The target is an apoptosis-related protein from Plasmodiidae.

Target sequence: MNAERAEANSRLLELSKRNLENKTQKELEQKQKQEEQQEQRRIIMKSLLTPDAHARLSRIAIVKEEKARRIEDIIIRNSQMGLLHRKIDDEQLIKIIEQVSEKIYKKEPVIEIRRRKQFDDDDDFNEEDYT

Starting nanobody (VHH), numbered sequentially along the chain: EVQLVESGGGLVQPGGSLRLSCAASGFTFILYSMSWVRQAPGKGLEWIGRITPLLYTKYNPSLESLVTISRDNSKNTLYLQMNSLRAEDTATYYCARTIPVGEGTDEYRMDYWGQGTTVTVSS

The predicted pose of the binder on its target:
């Protein structure tokens, strides 16, 4: 009689099903988080670009997604630093695209950030100093 | 004129949960990182965590299992969810607008602060 072996096999199957369910739940949560982050990126890009510039960047994203993402990251960082006073128009976007294409991308973006010779702009609270 | 107004503080029992809010005005909220910081009575400032415009979060490792930072960009509001509260979590909690220190670094500074909201964890 294999009742004990059948019961052990049933317990193993139940544990395997639970592990699969946990893995699937984590994958769903990560997918939902990624989708939310992508939507937020799209919303931010619409807020920072004129319609013509946004359309140009969208066309670049179809062909060269990595390049488009680098351009977006530059724009977002400049916005976070308070360097953008108006929406980026198509002409300014073209200048940024040229900077990225010349592999000088990480240093001096075209958009108005060259005035960062500031005096003492970081005499402050460092996140790591207070952990 | 940047304004940050925290709310939701009060008295809570040990083991309880509380959600703090920070209403932002005077700047384009969705474009800035935001942070939470707390200060227990008689103690120094303790950084809790930060959330970026793209909703990436980073937490103080000692608090990571107890807190969750989120934001509602349509309401210009930052949130701090705290769970399993203990007496040592008694503090004044501040929100702060957060900007990067420089090019290509993961360091940030807080340029505007709220007035704080007080949380007391006690029986």
């Amino acid at each position: 009689m294999n009742a004990e072996r059948a019961e052990a096999n049933s317990r193993l199957l139940e544990l395997s099903k639970r592990n699969l369910e946990n893995k699937t739940q984590k994958e769903l949560e990560q997918k939902q988080k990624q989708e939310e982050q992508q939507e937020q990126r799209r919303i931010i890009m619409k807020s920072l670009l004129t319609p013509d510039a946004h359309a140009r960047l969208s066309r670049i994203a179809i062909v060269k997604e990595e390049k488009a993402r680098r351009i977006e990251d530059i724009i977002i960082r400049n916005s976070q630093m308070g360097l953008l006073h108006r929406k980026i128009d198509d002409e300014q976007l073209i200048k940024i695209i040229e900077q990225v294409s010349e592999k000088i991308y990480k240093k001096e973006p075209v958009i108005e950030i060259r005035r960062r010779k500031q005096f003492d702009d970081d005499d402050d609270f460092n996140e790591e100093d207070y952990t | 004129e940047v304004q940050l107004v925290e709310s939701g503080g009060g008295l809570v029992q040990p083991g309880g949960s509380l959600r703090l809010s920070c209403a932002a005005s005077g700047f384009t909220f969705i474009l800035y990182s935001m942070s939470w910081v707390r200060q227990a009575p008689g103690k120094g400032l303790e950084w809790i965590g930060r959330i970026t415009p793209l909703l990436y979060t980073k937490y103080n490792p000692s608090l990571e299992s107890l807190v969750t930072i989120s934001r509602d960009n349509s309401k210009n509001t930052l949130y701090l969810q705290m769970n399993s509260l203990r007496a040592e979590d008694t503090a004044t909690y501040y929100c702060a607008r957060t900007i990067p220190v420089g090019e290509g670094t993961d360091e940030y500074r807080m340029d505007y602060w709220g007035q704080g909201t007080t949380v007391t964890v006690s029986s």

None of these binders has been made or assayed; all structures and binding effects are computed.

Round 1 makes the replacement E103→D in the binder's CDR3, where the glutamate only grazes target R77. Predicted affinity is essentially unchanged. The binder repositions and D103 lies against target K107, but a shorter acid apparently offers no advantage. The starting design remains the template, the best design so far and the basis for the next variant.

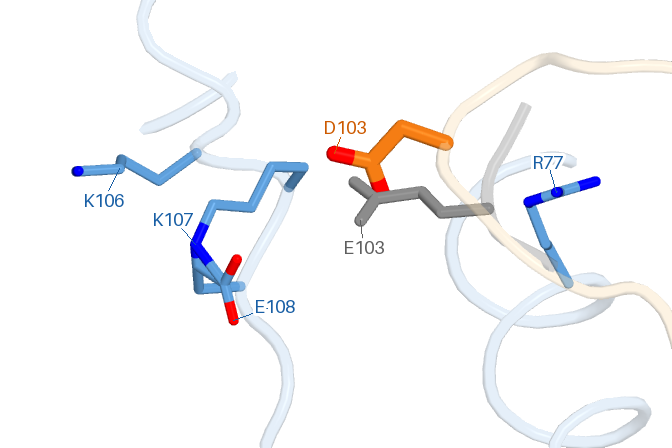
E103→D, with the old side chain in gray, the new one in orange and target R77, K106, K107 and E108 in blue. In every panel, a dashed line is a polar contact in that particular model; the discussion ignores those that don't recur across predictions.

Round 2 tries E103→I/G104→W, at CDR3 positions that each make only light contact with target R77. Predicted affinity is much higher, and this variant becomes the template. In an adjusted pose, I103 rests against target I74, R77, N78 and M81 and forms a backbone hydrogen bond to R77, while W104 also meets I74. Binder L31 and Y32 engage target Q80 as binder P53 loosens from it, and binder Y108 hydrogen-bonds to R77. Covering a hydrophobic patch probably explains the gain, though this round cannot divide the credit between the replacements.

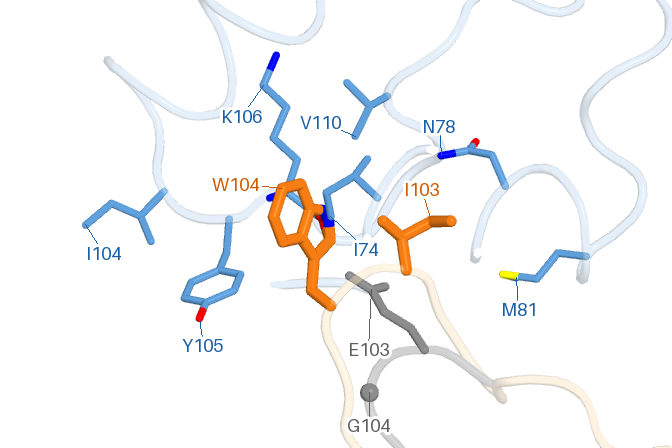
E103→I/G104→W, with target residues including I74, N78 and M81.

In round 3, Y32→G removes the CDR1 ring that leans on target Q80. The replacement is computed to be neutral. Glycine keeps little of that contact, and binder I30 takes over from L55 against target Q40. The tyrosine seems dispensable, perhaps because the binder can resettle without it.

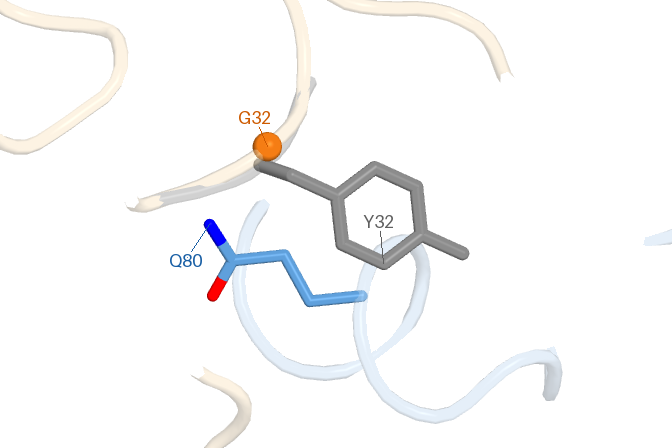
Y32→G beside target Q80, with the old binder overlaid on the new pose.

Round 4 stays in CDR1 with I30→N, replacing a side chain that rests on target I44. By the model, the variant is about as likely to bind as the template. N30 only skims target I43 and I44 in an altered pose, which suggests that hydrophobic contact from this position contributes little.

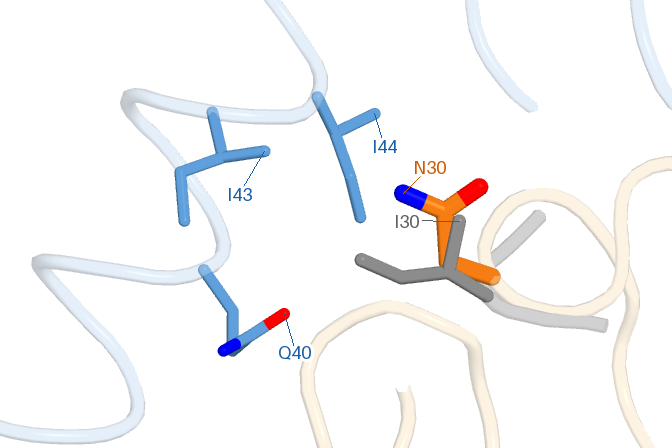
I30→N near target Q40, I43 and I44.

Round 5 applies W104→G to the CDR3 tryptophan that lies on target I74. This is expected to reduce affinity sharply. The glycine has only a glancing contact with target Q118, binder I103 leaves target I74, and binder L31 and Y32 lose their hold on target Q80. New contacts from binder W47 and P53 do not compensate. Since I103 is still present, the side chain at position 104 matters in its own right, possibly by seating the loop on the target helix.

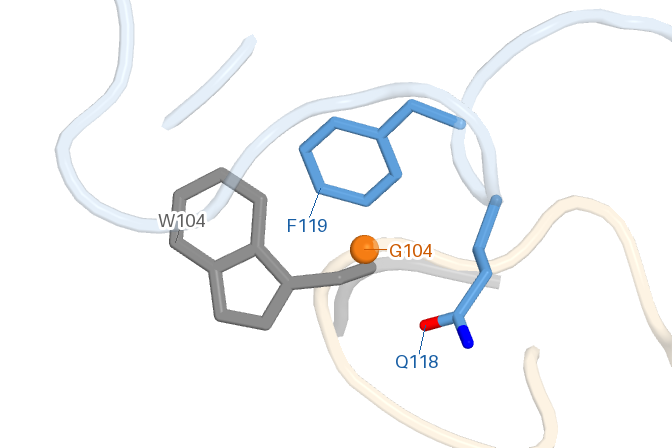
W104→G with target Q118 and F119, the old binder superimposed on the new pose.

Round 6 introduces P100→N in CDR3, where proline sits against target R77, Q80 and M81. The result is a much lower predicted affinity. Asparagine hardly reaches those residues, and binder I103 comes away from target I74, R77 and N78, although binder D106 gains a salt bridge to R77. Proline probably supplies both a compact nonpolar surface and a backbone restraint that positions the rest of the loop.

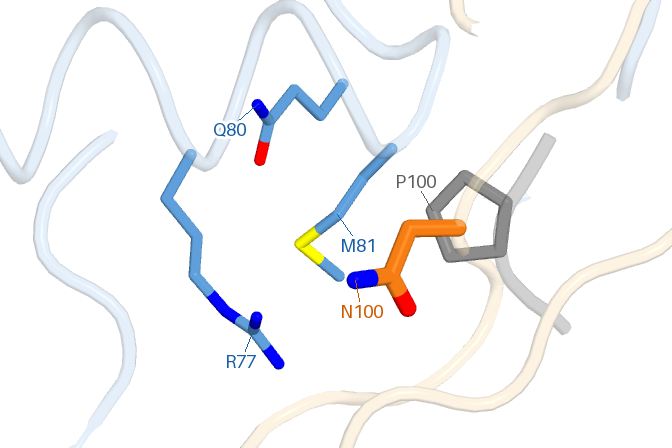
P100→N with target R77, Q80 and M81, the old binder overlaid on the new pose.

Round 7 makes T105→V, at a CDR3 residue linked to target R77 by a backbone hydrogen bond. It is expected neither to help nor to hurt. The pose moves, but valine keeps the same bond, so the threonine hydroxyl appears unnecessary.

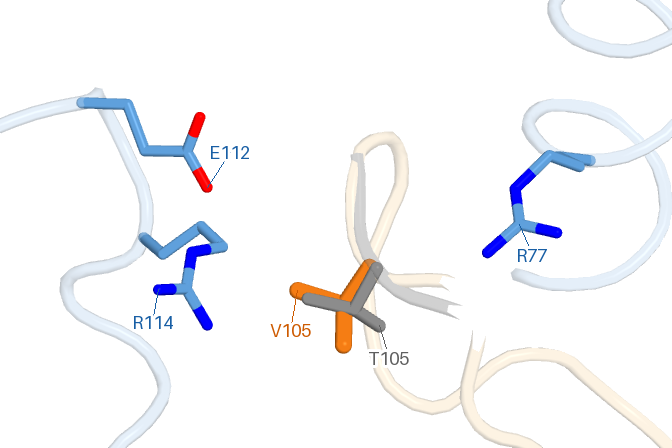
T105→V with target R77, E112 and R114, the old binder placed on the new pose.

Round 8 tests W104→L, exchanging the CDR3 ring on target I74 for a smaller aliphatic side chain. By the model, this variant is far less likely to bind. L104 merely brushes target K103 and K106, and binder I103 no longer presses against target R77. Hydrophobicity alone appears insufficient here, and the branched leucine may lack the necessary reach or shape.

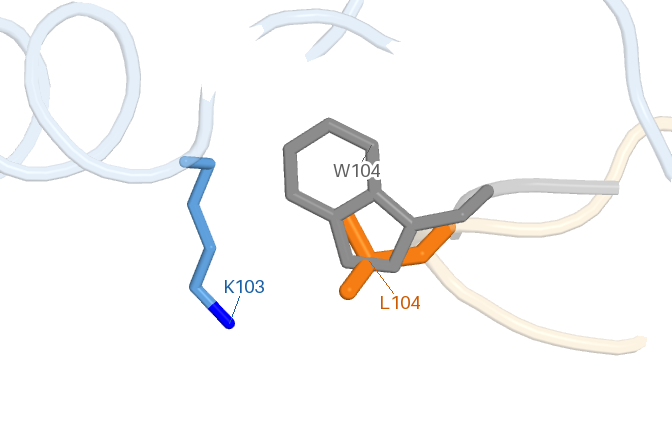
W104→L near target K103, with the old binder superimposed on the new pose.

In round 9, P100→R replaces the CDR3 proline that contacts target R77, Q80 and M81. The change is computed to be unfavorable. R100 forms a salt bridge with target D73 and a backbone hydrogen bond to R77, but it also approaches the like-charged target R70. CDR2 gains contacts as the binder moves, while binder G102 loses its hydrogen bond and I103 parts from target I74 and N78. As with asparagine, the likely cost is a displaced CDR3.

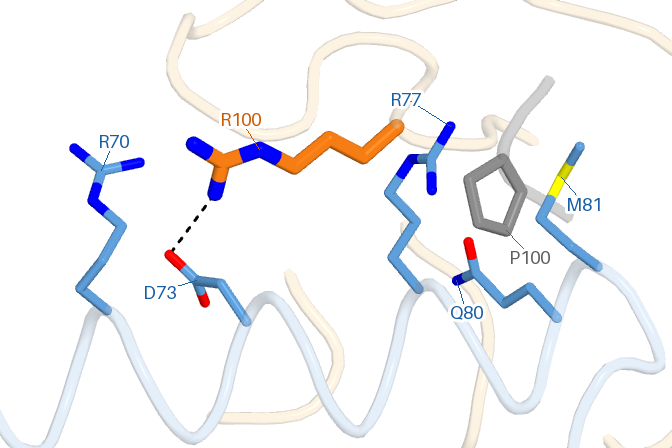
P100→R among target R70, D73, R77, Q80 and M81.

Round 10 moves to CDR2 with P53→A, where the proline is in loose contact with target Q40, I44, I76 and Q80. The replacement is expected to enhance affinity and joins the template. Alanine itself only skims Q40, I44 and Q80, but the binder shifts and its L55 gains a backbone hydrogen bond to target Q37. The benefit is probably indirect, with a less constrained backbone letting the neighboring residues settle.

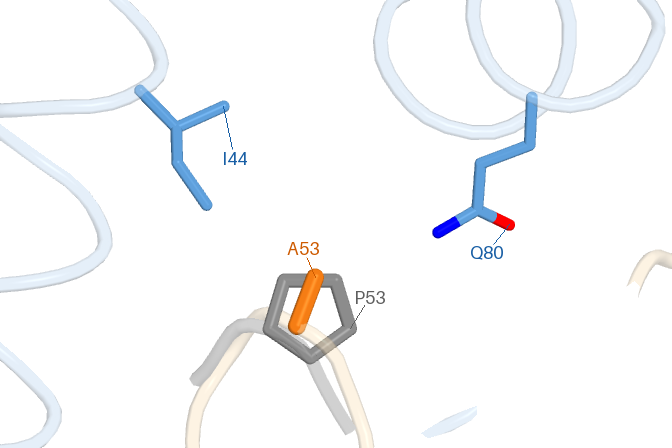
P53→A beside target I44 and Q80, with the old binder overlaid on the new pose.

Round 11 applies M110→T to a CDR3 residue that has no consistent contact with the target. Predicted affinity stays about level. Threonine finds no lasting partner either, as might be expected of a position outside the binding surface.

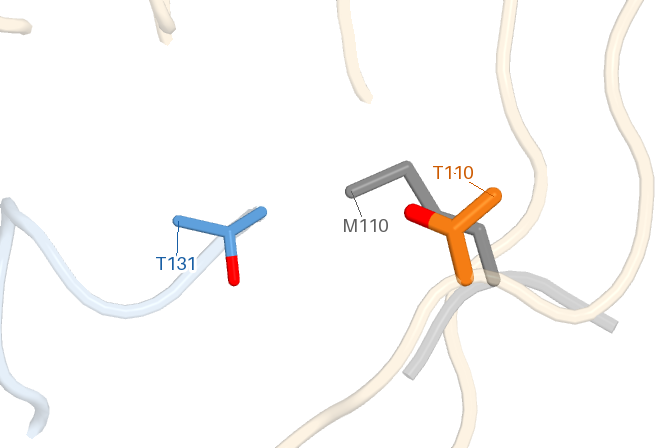
M110→T, shown with target T131.

In round 12, G102→M adds a side chain to the CDR3 glycine whose backbone hydrogen-bonds to target R77. The computed effect is negligible. Methionine retains that bond in a shifted pose and adds no firm contact, so this position seems to contribute through its main chain.

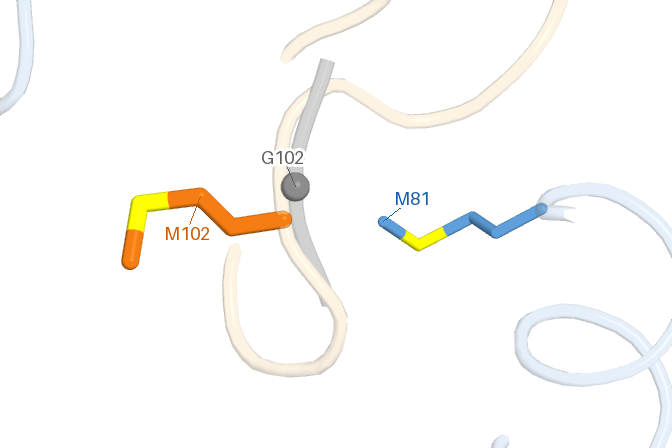
G102→M, shown with target M81.

Round 13 tries L54→F in CDR2, where leucine lies against target R41 and I76. This is computed to be favorable, and the variant becomes the template. Phenylalanine keeps both contacts and extends to target I44, M45, E72 and D73, while binder D106 gains a salt bridge to target R77 as the pose adjusts. The broader ring likely fills more of the partly hydrophobic surface between the two helical segments.

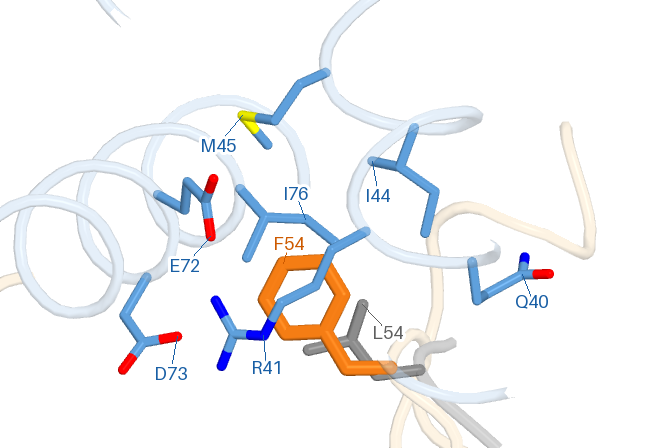
L54→F among target Q40, R41, I44, M45, E72, D73 and I76.

Round 14 combines Y32→S/A53→W. The CDR1 tyrosine leans on target Q80, and the CDR2 alanine lightly meets target Q40, I44, I76 and Q80. The pair is expected to hurt badly. The model cannot place this variant reliably, so no new contacts can be assigned. Because glycine is tolerated at position 32 in an earlier template, crowding by tryptophan is the more plausible cause, but neither replacement is tested alone.

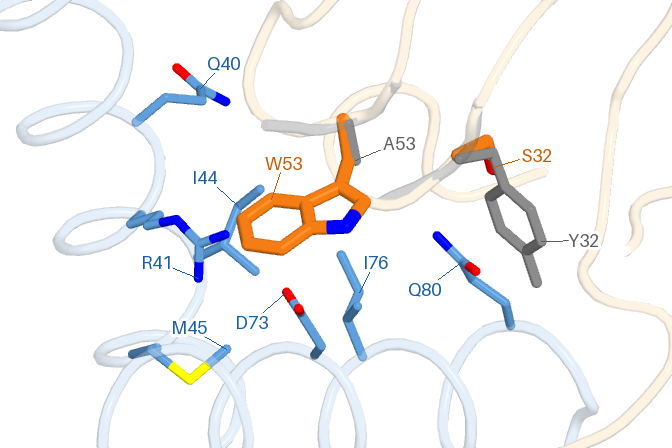
Y32→S/A53→W laid onto the template's pose, with target residues including Q40, I44, I76 and Q80.

Round 15 places an acid in CDR1 with I30→E, where isoleucine now only grazes target Q40 and I44. No appreciable change in affinity is predicted. Glutamate touches the same residues just as lightly. Binder L31 loses contact with target L48, and binder F54 with target E72 and D73, which suggests that those particular contacts are expendable.

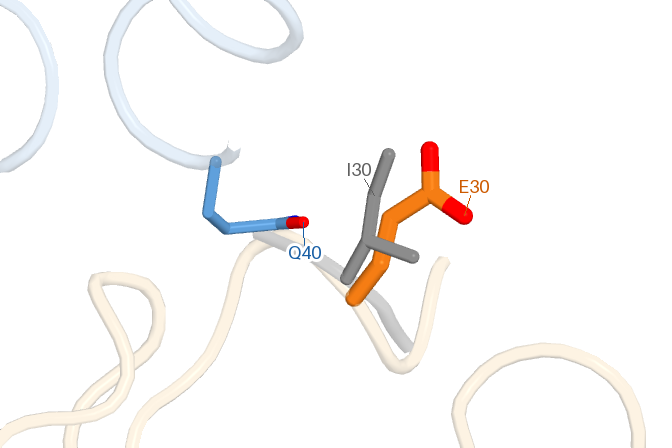
I30→E near target Q40.

Round 16 makes I103→L in CDR3, where isoleucine covers target I74, R77, N78, M81 and L83 and has a backbone hydrogen bond to R77. The model finds the variant and the template similarly likely to bind. Leucine stays on R77, N78 and M81 but gives up the other contacts and the hydrogen bond, and the salt bridge from binder D106 also goes. Nonpolar cover over the retained residues may be enough.

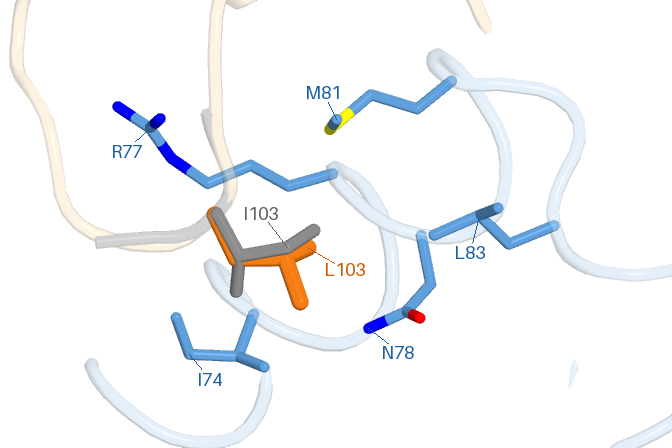
I103→L with target I74, R77, N78, M81 and L83.

Round 17 tests Y32→N/W104→Q, replacing the CDR1 ring on target Q80 and the CDR3 ring that now spans target I74, Q99, V100 and K103. Predicted affinity is about the same, and the template is retained. N32 only brushes Q80, and Q104 does likewise with I74 and K103. In the new pose, binder L31, W47 and M110 pick up target I76, Y130 and F125, respectively, while binder F54, I103 and D106 give up contacts. The gains may offset the losses, but the contacts do not clearly explain why glutamine is tolerated when glycine and leucine are not. The template has also changed since those rounds, and the effect of Q104 is not isolated.

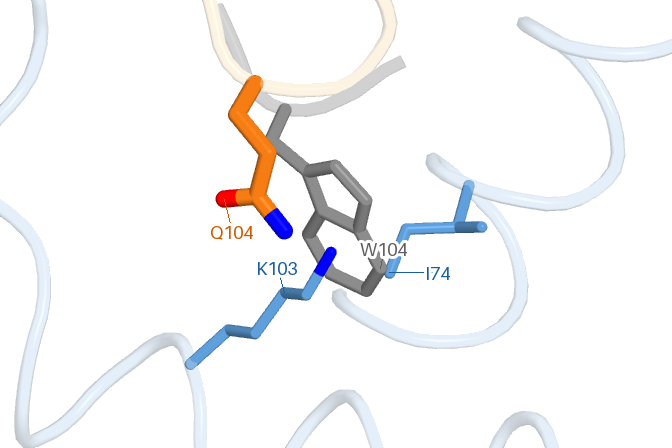
W104→Q near target I74 and K103, with the old binder superimposed on the new pose.

The best design overall is that of round 13, which carries P53→A/L54→F/E103→I/G104→W and has a much higher predicted affinity than the start. Its interface is modelled with confidence.

Final sequence: EVQLVESGGGLVQPGGSLRLSCAASGFTFILYSMSWVRQAPGKGLEWIGRITAFLYTKYNPSLESLVTISRDNSKNTLYLQMNSLRAEDTATYYCARTIPVGIWTDEYRMDYWGQGTTVTVSS

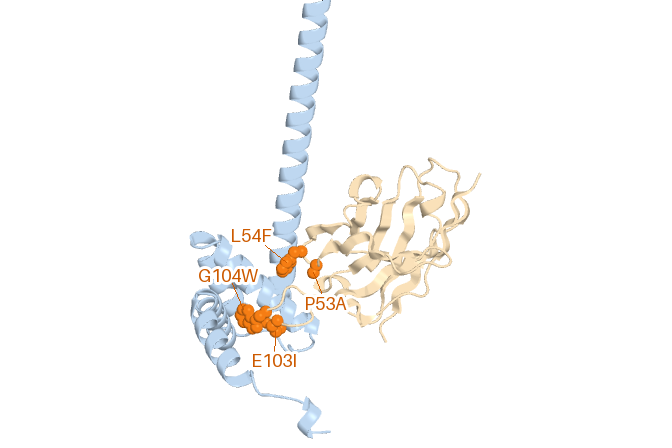
The final complex, with the target in pale blue, the binder in pale orange and the side chains that differ from the start as orange spheres.

The predictions favor a binder that covers the target helix around I74, R77 and M81 with CDR3 and fills the neighboring surface around R41, I44, M45 and I76 with CDR2. In CDR3, that means proline at 100 and a branched hydrophobic residue, isoleucine or leucine, at 103. Tryptophan is the best-supported choice at 104, although glutamine is tolerated alongside N32. Target R77 is the polar center of the site, with hydrogen bonds to binder I103, T105 and Y108 and an apparently optional salt bridge to D106. In CDR2, the model prefers alanine to proline at 53 and phenylalanine to leucine at 54.

Binder positions 30, 32, 102, 105 and 110 accept the single replacements tried with no predicted gain or loss, while L31, L55 and Y56 contact the target but remain unexplored. The predictions argue against asparagine or arginine at 100, even where a salt bridge results, against glycine or leucine at 104, and against tryptophan at 53 combined with serine at 32.